# Side-chain chemistry of a minibinder for a response regulator receiver protein

On this response regulator receiver protein, nonpolar side chains lie among arginines and glutamates, across a surface built from both helices and loops. Such a site poses a chemical problem: covering nonpolar groups is generally favorable, but stripping water from the charges beside them is costly unless they find new partners. A helical minibinder of 64 residues was varied against this surface.

Target sequence: MRLLIVEDDEEKASRLSEFMVATYGPESTVTARSLQTGLRAALEESFDLLLLDMTMTNFDRTVKEDGGRPHHFAGREILRQLQRENIHLPTIVVTQFGRFGEEAETMTLTELETELVSKYPDYLGTVHYRANADNWKLQLETLIADRFPRR

Starting binder sequence: HRPTEAELMYRFEVAYFQDFDRQVDAARASPDGPAAVQRVINLFLSEDHFNRQYREFLAVERAQ

Predicted starting complex, target first:
């Protein structure tokens, strides 16, 4: 298994990587912490599974001087580019609950999941991550078992 | 009415990645395709290029 993790939160990325290594022993794990590096990795390298955060805002420092910036869905751009390039990469979205409900203009989680199911055949599902809980581990195992039978 | 900064950023990002699409396609069609595609990726996925293009976008918007 060649694993790509795209996640800008260091603690979350580390916990995902540690769990995946301990549970599945991937041949390689690449961690990208921005839209830019995640998209570059997904376009230039070959992977078997993508763990993808939707709420990364790669250019945060640049636009915060304007008093506010949209939380663009960097994860949707990565999926859009993969589809545009015919790259078939099974993808699990790992998102933190509440980020979709904190702003008037944010897409709801239900709306996001509906879009991903309809547009992206390689979308496997969404895992709801909470830093002080372990429920995401079982959710992640369930989605992986459905697509990748245990070796 | 004046667009919000959030509306301006959204409009910019849509245009920015549409331009990325076009330049990747052109680069792929060139004789030096793989290297040309890599240069477009490196350019468009850089923070400096994004910020410069956004500042230019804002300057045009304020002139209207």
């Amino acid at each position: 298994m060649r694993l790509l993790i795209v996640e800008d939160d260091e603690e979350k990325a580390s916990r995902l990587s540690e769990f995946m290594v301990a549970t599945y022993g991937p041949e390689s794990t690449v961690t990208a912490r921005s839209l830019q590096t995640g998209l570059r990795a997904a376009l230039e390298e070959s992977f078997d599974l993508l763990l993808l955060d939707m709420t990364m805002t790669n250019f945060d420092r640049t636009v915060k001087e304007d008093g506010g910036r949209p939380h663009h869905f960097a994860g949707r751009e990565i999926l859009r580019q993969l589809q545009r390039e015919n790259i078939h990469l099974p993808t699990i979205v790992v998102t933190q609950f509440g980020r979709f409900g904190e702003e008037a203009e944010t897409m709801t989680l239900t709306e996001l999941e509906t879009e991903l199911v309809s547009k992206y055949p390689d979308y496997l599902g969404t895992v709801h991550y909470r830093a002080n809980a372990d429920n995401w581990k079982l959710q992640l195992e369930t989605l992986i078992a459905d697509r990748f039978p245990r070796r | 009415h004046r667009p919000t900064e959030a509306e301006l950023m959204y409009r910019f990002e849509v245009a920015y990645f549409q331009d990325f699409d076009r330049q990747v396609d052109a680069a792929r069609a060139s004789p030096d395709g793989p290297a040309a595609v890599q240069r477009v990726i490196n350019l468009f996925l850089s923070e400096d290029h994004f910020n410069r293009q956004y500042r230019e976008f804002l300057a045009v918007e304020r002139a209207q």

All structures and outcomes described here were predicted by computation, and none was verified by measurement. Each mutant was made from the best design up to that point, called the parent, and compared with it. Mutated positions always belong to the binder.

## The binder's three helices

The first mutant changed Y to F at position 10, in helix 1, and ranked lower than the starting design. The mutation kept the aromatic ring and removed its hydroxyl group. Neither design could be placed reliably on the target, so no particular contact accounted for the difference.

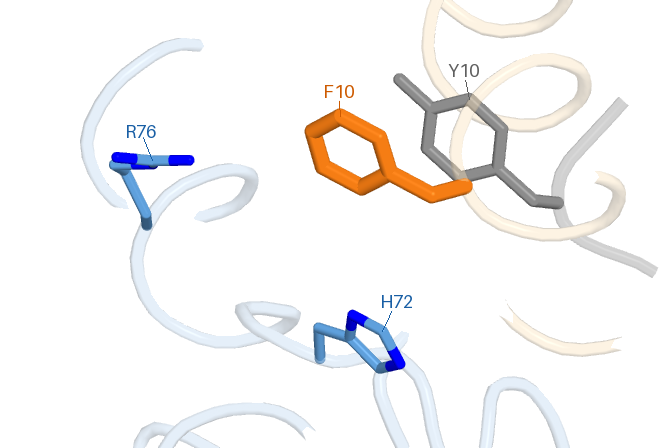
Y to F at binder position 10, with the old side chain in gray, the new one in orange, and target residues H72 and R76 in blue. These views use one predicted model apiece and draw its polar contacts as dashes; the discussion ignores those that don't recur across predictions.

Combining A to W at position 6 with D to Q at position 25 was predicted to be deleterious. Helix 1 gained a bulky ring near one end and lost a negative charge near the other. The binding geometry remained uncertain, and the two effects could not be separated.

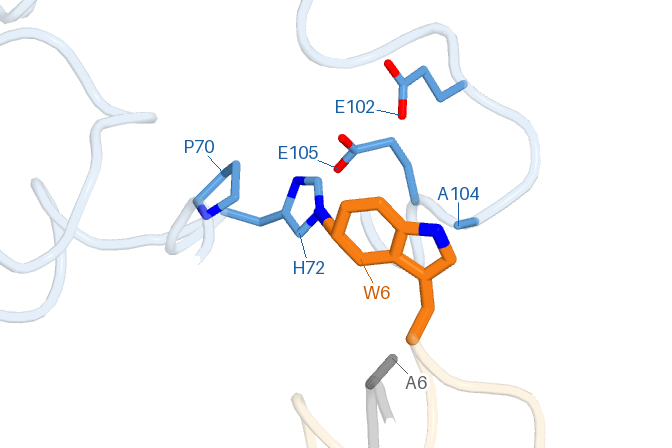
A to W at position 6, with target P70, H72, E102, A104 and E105.

In helix 2, N to W at position 42 gave weaker predicted binding. Tryptophan offers much more nonpolar surface than asparagine, but that generally helps only where a complementary surface receives it. No dependable arrangement of the two proteins emerged.

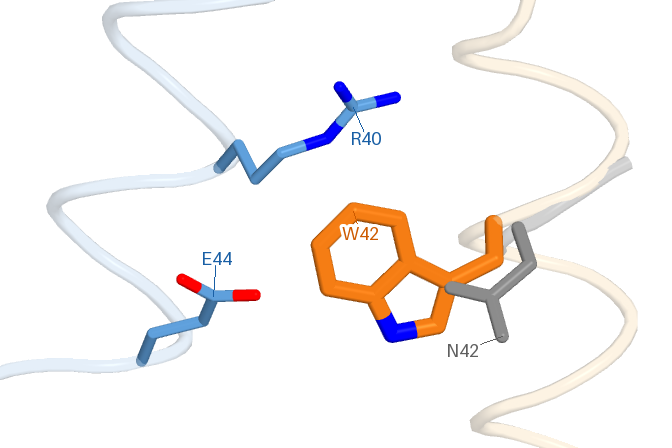
N to W at position 42 near target R40 and E44, with the parent overlaid on the mutant's pose.

The mutant with E to N at position 47, in helix 3, was inferior by the score. The side chain became shorter and lost its charge, but without a credible model of either complex, it was unclear which change mattered.

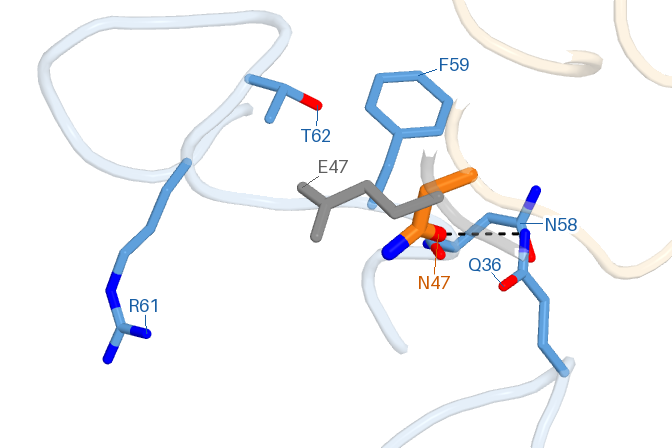
E to N at position 47, with target Q36, N58, F59, R61 and T62.

Together, F to Y at position 17 and L to S at position 45 were predicted to diminish binding. Each put a hydroxyl on a formerly nonpolar position, in helix 1 and helix 2 respectively. Reduced hydrophobicity was a possible cause, although the binder's placement was too uncertain to confirm it. The starting design remained the parent.

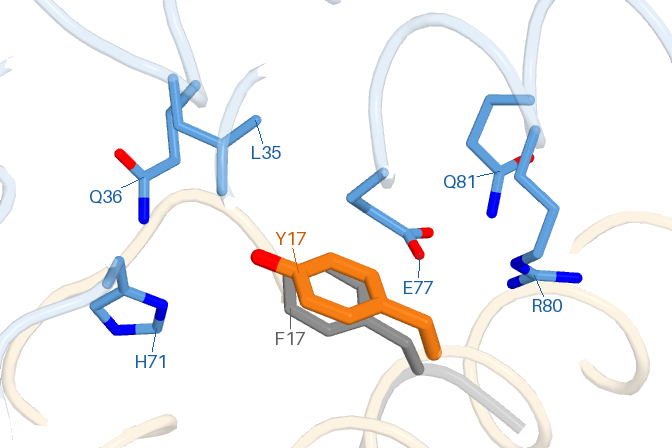
F to Y at position 17, with target residues including L35, E77, R80 and Q81.

## Helix 3 and the binder's orientation

Changing H to F at position 49 was predicted to be beneficial. The binder now took a defined position on the target, yet its new F49 made no persistent contact there. Replacing a polar ring with a nonpolar one may have improved packing within the binder, but the interface itself offered no explanation. This mutant became the parent.

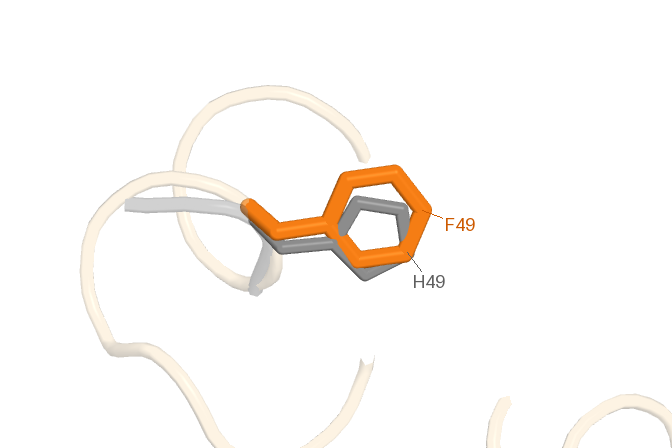
H to F at position 49, with the parent overlaid on the mutant's pose and no target residue near enough to show.

With E to A at position 61, farther along helix 3, the design ranked higher. Neither side chain engaged the target consistently, although the binder shifted its position. Alanine favors helical structure, so an indirect effect through the fold was plausible. The mutation was carried forward alongside the binder's F49.

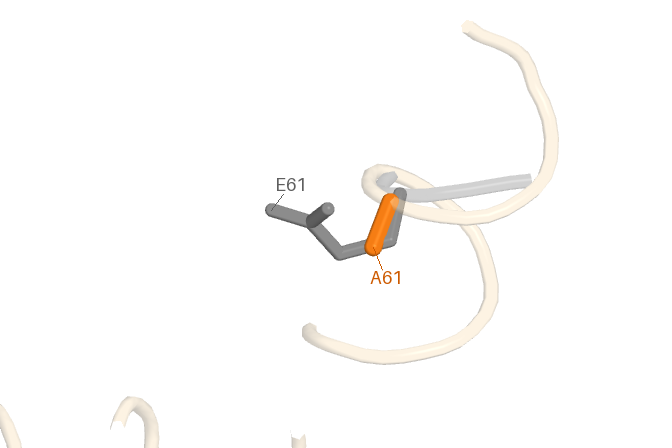
E to A at position 61, with the parent overlaid on the mutant's pose and no target residue within drawing range.

## Charged contacts and their surroundings

A double mutant, R to W at position 28 and E to D at position 47, ranked far lower than the parent. The binder's R28, in helix 1, had formed a salt bridge with target E85, while its E47 had rested against F59 in a target loop. Tryptophan could not supply the positive charge, and aspartate offered one methylene group less reach than glutamate. Either change might explain why the mutant no longer had a well-defined binding mode.

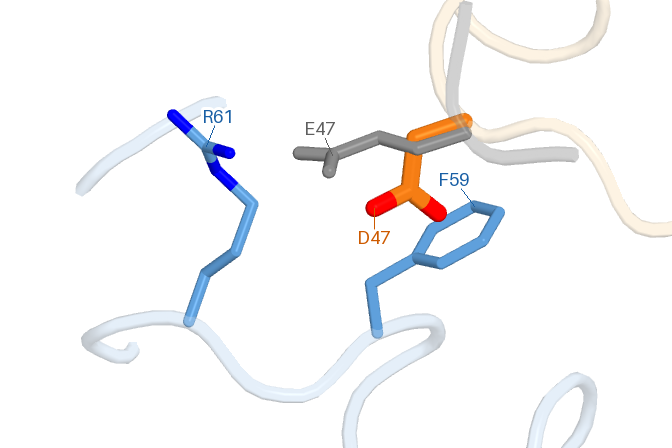
E to D at position 47 near target F59 and R61, with the mutant overlaid on the parent's pose.

The mutation E to Q at position 13, in helix 1, was predicted to be neutral. The glutamate had lacked a steady partner, whereas the glutamine hydrogen-bonded to target N58 and H71 and lay against the H71 ring. The binder's I41 also gained contact with target L43. New hydrogen bonds replace bonds to water, which may be why the added contacts brought no net advantage. The parent was retained.

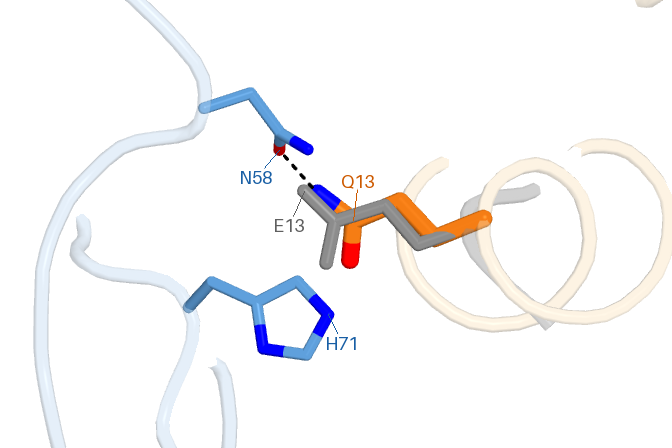
E to Q at position 13, with target N58 and H71.

Predicted binding was much weaker after V to E at position 24. In the parent, this helix 1 valine only grazed target R84 and E85, and the mutant could not be positioned with confidence. Although a glutamate might have paired with that arginine, repulsion from target E85 or the cost of partly burying a charge may have prevailed. A light contact was evidently no guarantee of a tolerant position.

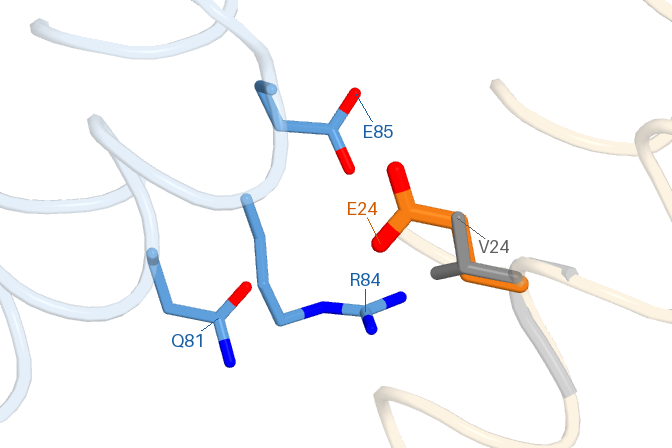
V to E at position 24 near target Q81, R84 and E85, with the mutant overlaid on the parent's pose.

Changing N to D at position 42 left the ranking about the same. The asparagine had hydrogen-bonded to target R40. The aspartate made a salt bridge and a backbone hydrogen bond with that residue, but also brought its negative charge close to target E44. Attraction and repulsion plausibly offset each other, and the mutation was not kept.

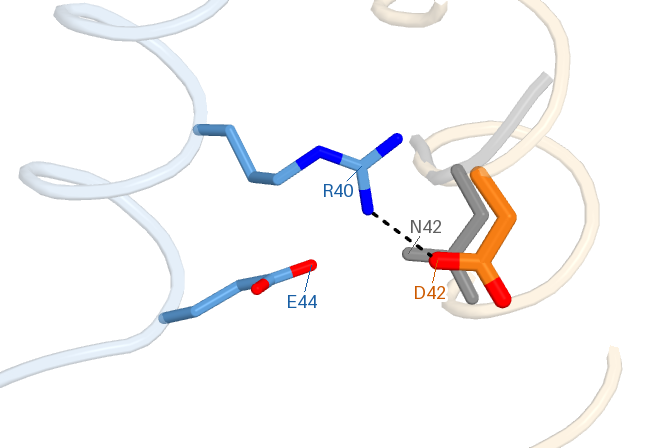
N to D at position 42 near target R40 and E44, with the parent overlaid on the mutant's pose.

Near the start of helix 1, E to Y at position 7 was inferior by the score. Neither residue held a lasting contact with the target, so the contacts left the result unexplained. Acidic residues often stabilize the amino-terminal end of a helix, and that contribution may have been lost.

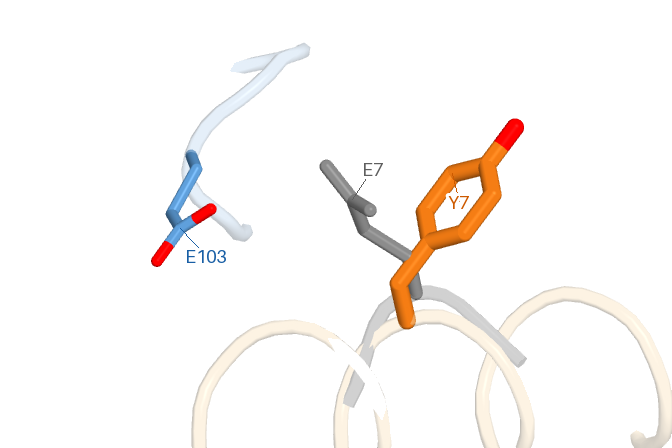
E to Y at position 7, with target E103.

The pairing of D to E at position 25 with E to N at position 47 was predicted to be strongly deleterious. In the parent, binder D25 formed a salt bridge with target R84, and binder E47 leaned on target F59. The mutant had no reliable placement. Lengthening the first side chain could have disturbed the ion pair, and shortening the second could have drawn it away from the ring. Asparagine at position 47 had already ranked lower alone, but in a different parent, so its share of this large loss was unknown.

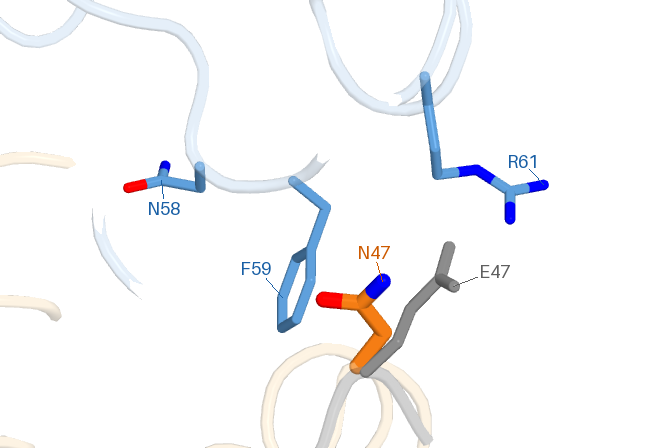
E to N at position 47 near target N58, F59 and R61, with the mutant overlaid on the parent's pose.

A mutant carrying E to Q at position 5 ranked lower. The mutation removed a charge with little change in size, and no stable target contact was present before or after. As at position 7, an effect on the first turns of helix 1 was possible, but the contacts supplied no cause.

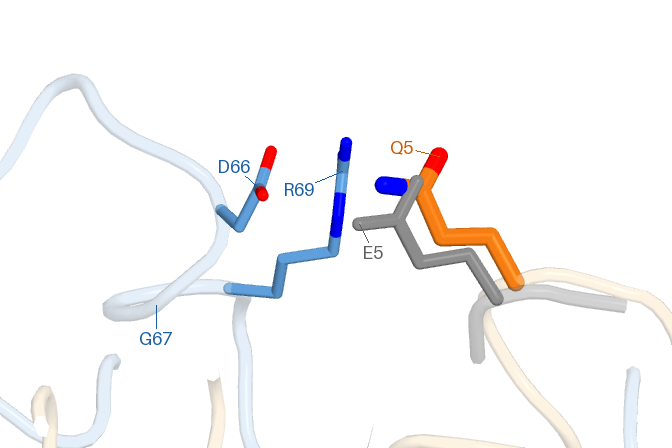
E to Q at position 5, with target D66, G67 and R69.

Introducing D to S at position 21 together with L to R at position 45 was predicted to diminish binding greatly. The binder's D21, in helix 1, had formed salt bridges with target R80 and R84 and a hydrogen bond with target Q81. It had also packed against that R84 and shared a backbone hydrogen bond with it. In helix 2, the binder's L45 had nestled against target L39 and R40.

The mutant lost any well-defined fit. Serine could not replace the ion pairs, and arginine put a positive charge where leucine had met a nonpolar side chain and another arginine. Both were plausible causes, though neither was tested alone. The parent still differed from the start only at positions 49 and 61.

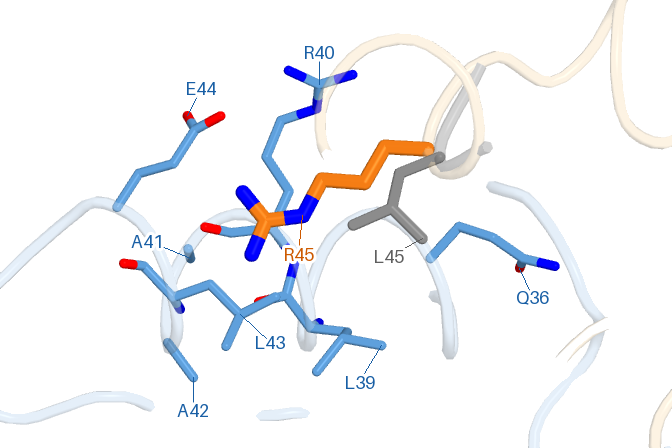
L to R at position 45 near target residues including L39, R40 and L43, with the mutant overlaid on the parent's pose.

## The target's aromatic patch and the contacts of binder helix 2

Combining Y to F at position 10 with I to R at position 41 was predicted to boost binding. Binder Y10 had made no consistent contact, whereas F10 lay against target P70 and H72. In helix 2, binder I41 had only brushed target R40 and E44, whereas R41 formed a salt bridge with target E85. The binder shifted, and its E47 gained packing against target Q36.

Phenylalanine at position 10 had ranked lower by itself in the starting design, so the gain may have come from the arginine, or the ring may have become useful in its new setting. Neither mutation was isolated in this parent, and both were carried forward.

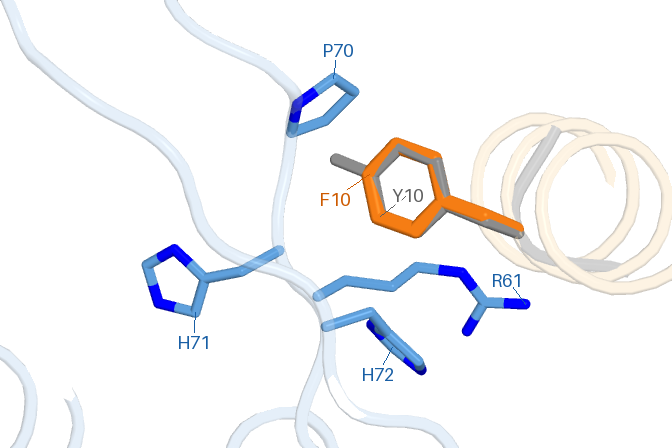
Y to F at position 10 near target R61, P70, H71 and H72, with the parent overlaid on the mutant's pose.

The mutant with E to A at position 13 was superior by the score. In the current parent, the glutamate hydrogen-bonded to target H72. Alanine gave up that bond and settled against target F59 and F73. Its neighbors adjusted as well: binder F10 exchanged target H72 for F73, binder V14 also reached target F73, and binder A6 met target R61.

A small nonpolar side chain probably let helix 1 sit more snugly on the aromatic rings. This reading fitted the neutral result for glutamine, which removed the charge but stayed long and polar, although that test used an earlier parent. The alanine mutant became the parent.

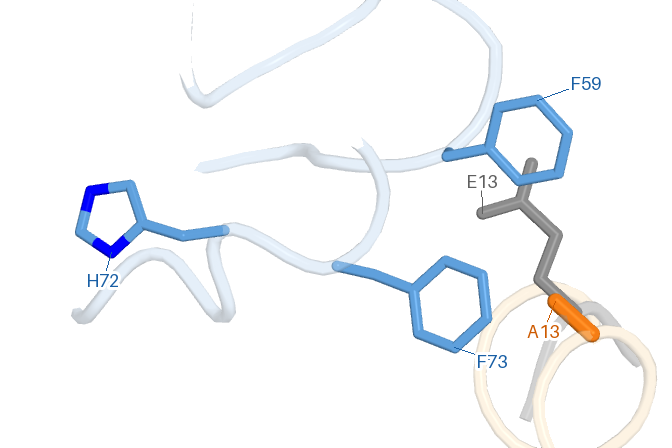
E to A at position 13, with target F59, H72 and F73.

In this background, N to D at position 42 left predicted binding essentially unchanged. The asparagine's hydrogen bonding to target R40, including that through the backbone, gave way to a salt bridge, and the new carboxylate again lay near target E44. The ion pair seemed to earn no more than it cost, so asparagine stayed.

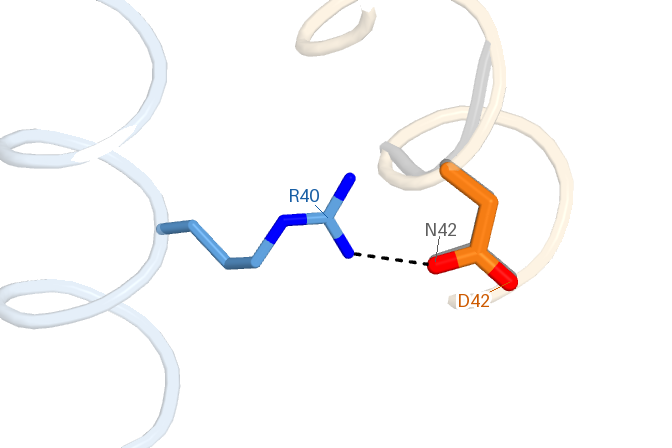
N to D at position 42, with target R40.

## The assembled interface

The best design carried five mutations: Y to F at position 10, E to A at position 13, I to R at position 41, H to F at position 49 and E to A at position 61. It ranked far higher than the starting design, and its interface was predicted with confidence.

Best binder sequence: HRPTEAELMFRFAVAYFQDFDRQVDAARASPDGPAAVQRVRNLFLSEDFFNRQYREFLAVARAQ

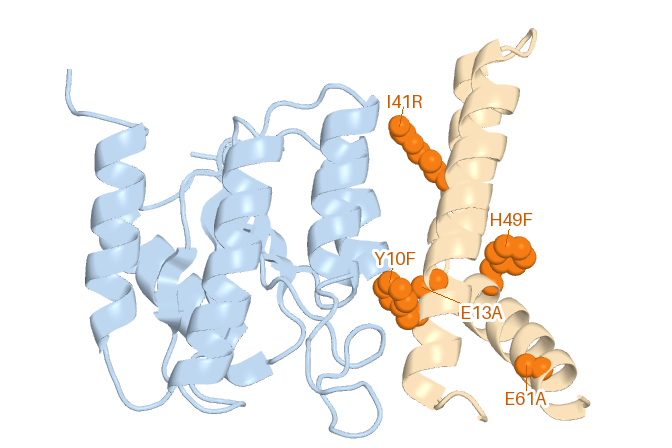
The whole complex, with the target in pale blue, the binder in pale orange, and side chains that differ from the start as orange spheres.

The predictions favored a nonpolar face on helix 1, mixing small side chains with rings. Binder M9 and A13 met target F59, while binder F10, A13, V14 and F17 gathered around target F73. The binder's F17 also reached target L35, L39 and E77, and its F20 lay against target Q81. From the other helices, binder L45 covered target L39 and R40, and binder F50 joined the packing on target F59. Among these positions, the evidence from a single mutation was clearest for alanine at 13.

Around that face, the predictions favored complementary charges: aspartates at binder positions 21 and 25 facing the target's R80 and R84 region, and arginines at positions 28 and 41 facing target E85. Binder Q38 and N42 supplied neutral hydrogen bonds to target E44 and R40 respectively, and an acid at position 42 added nothing. Binder E47 hydrogen-bonded to target S34 and rested against target Q36. Away from the steady contacts, phenylalanine was preferred at binder position 49, alanine at 61, and glutamate at 5 and 7.

The predictions disfavored glutamate at binder position 24 and, in the starting design, tryptophan at 42. Every mutant that shortened binder E47, made L45 polar, or altered D21, D25 or R28 also ranked lower, although most of that evidence came from paired mutations. Overall, the favored binder fitted closely against the target's aromatic and leucine side chains and met the surrounding charges with partners of suitable sign and reach.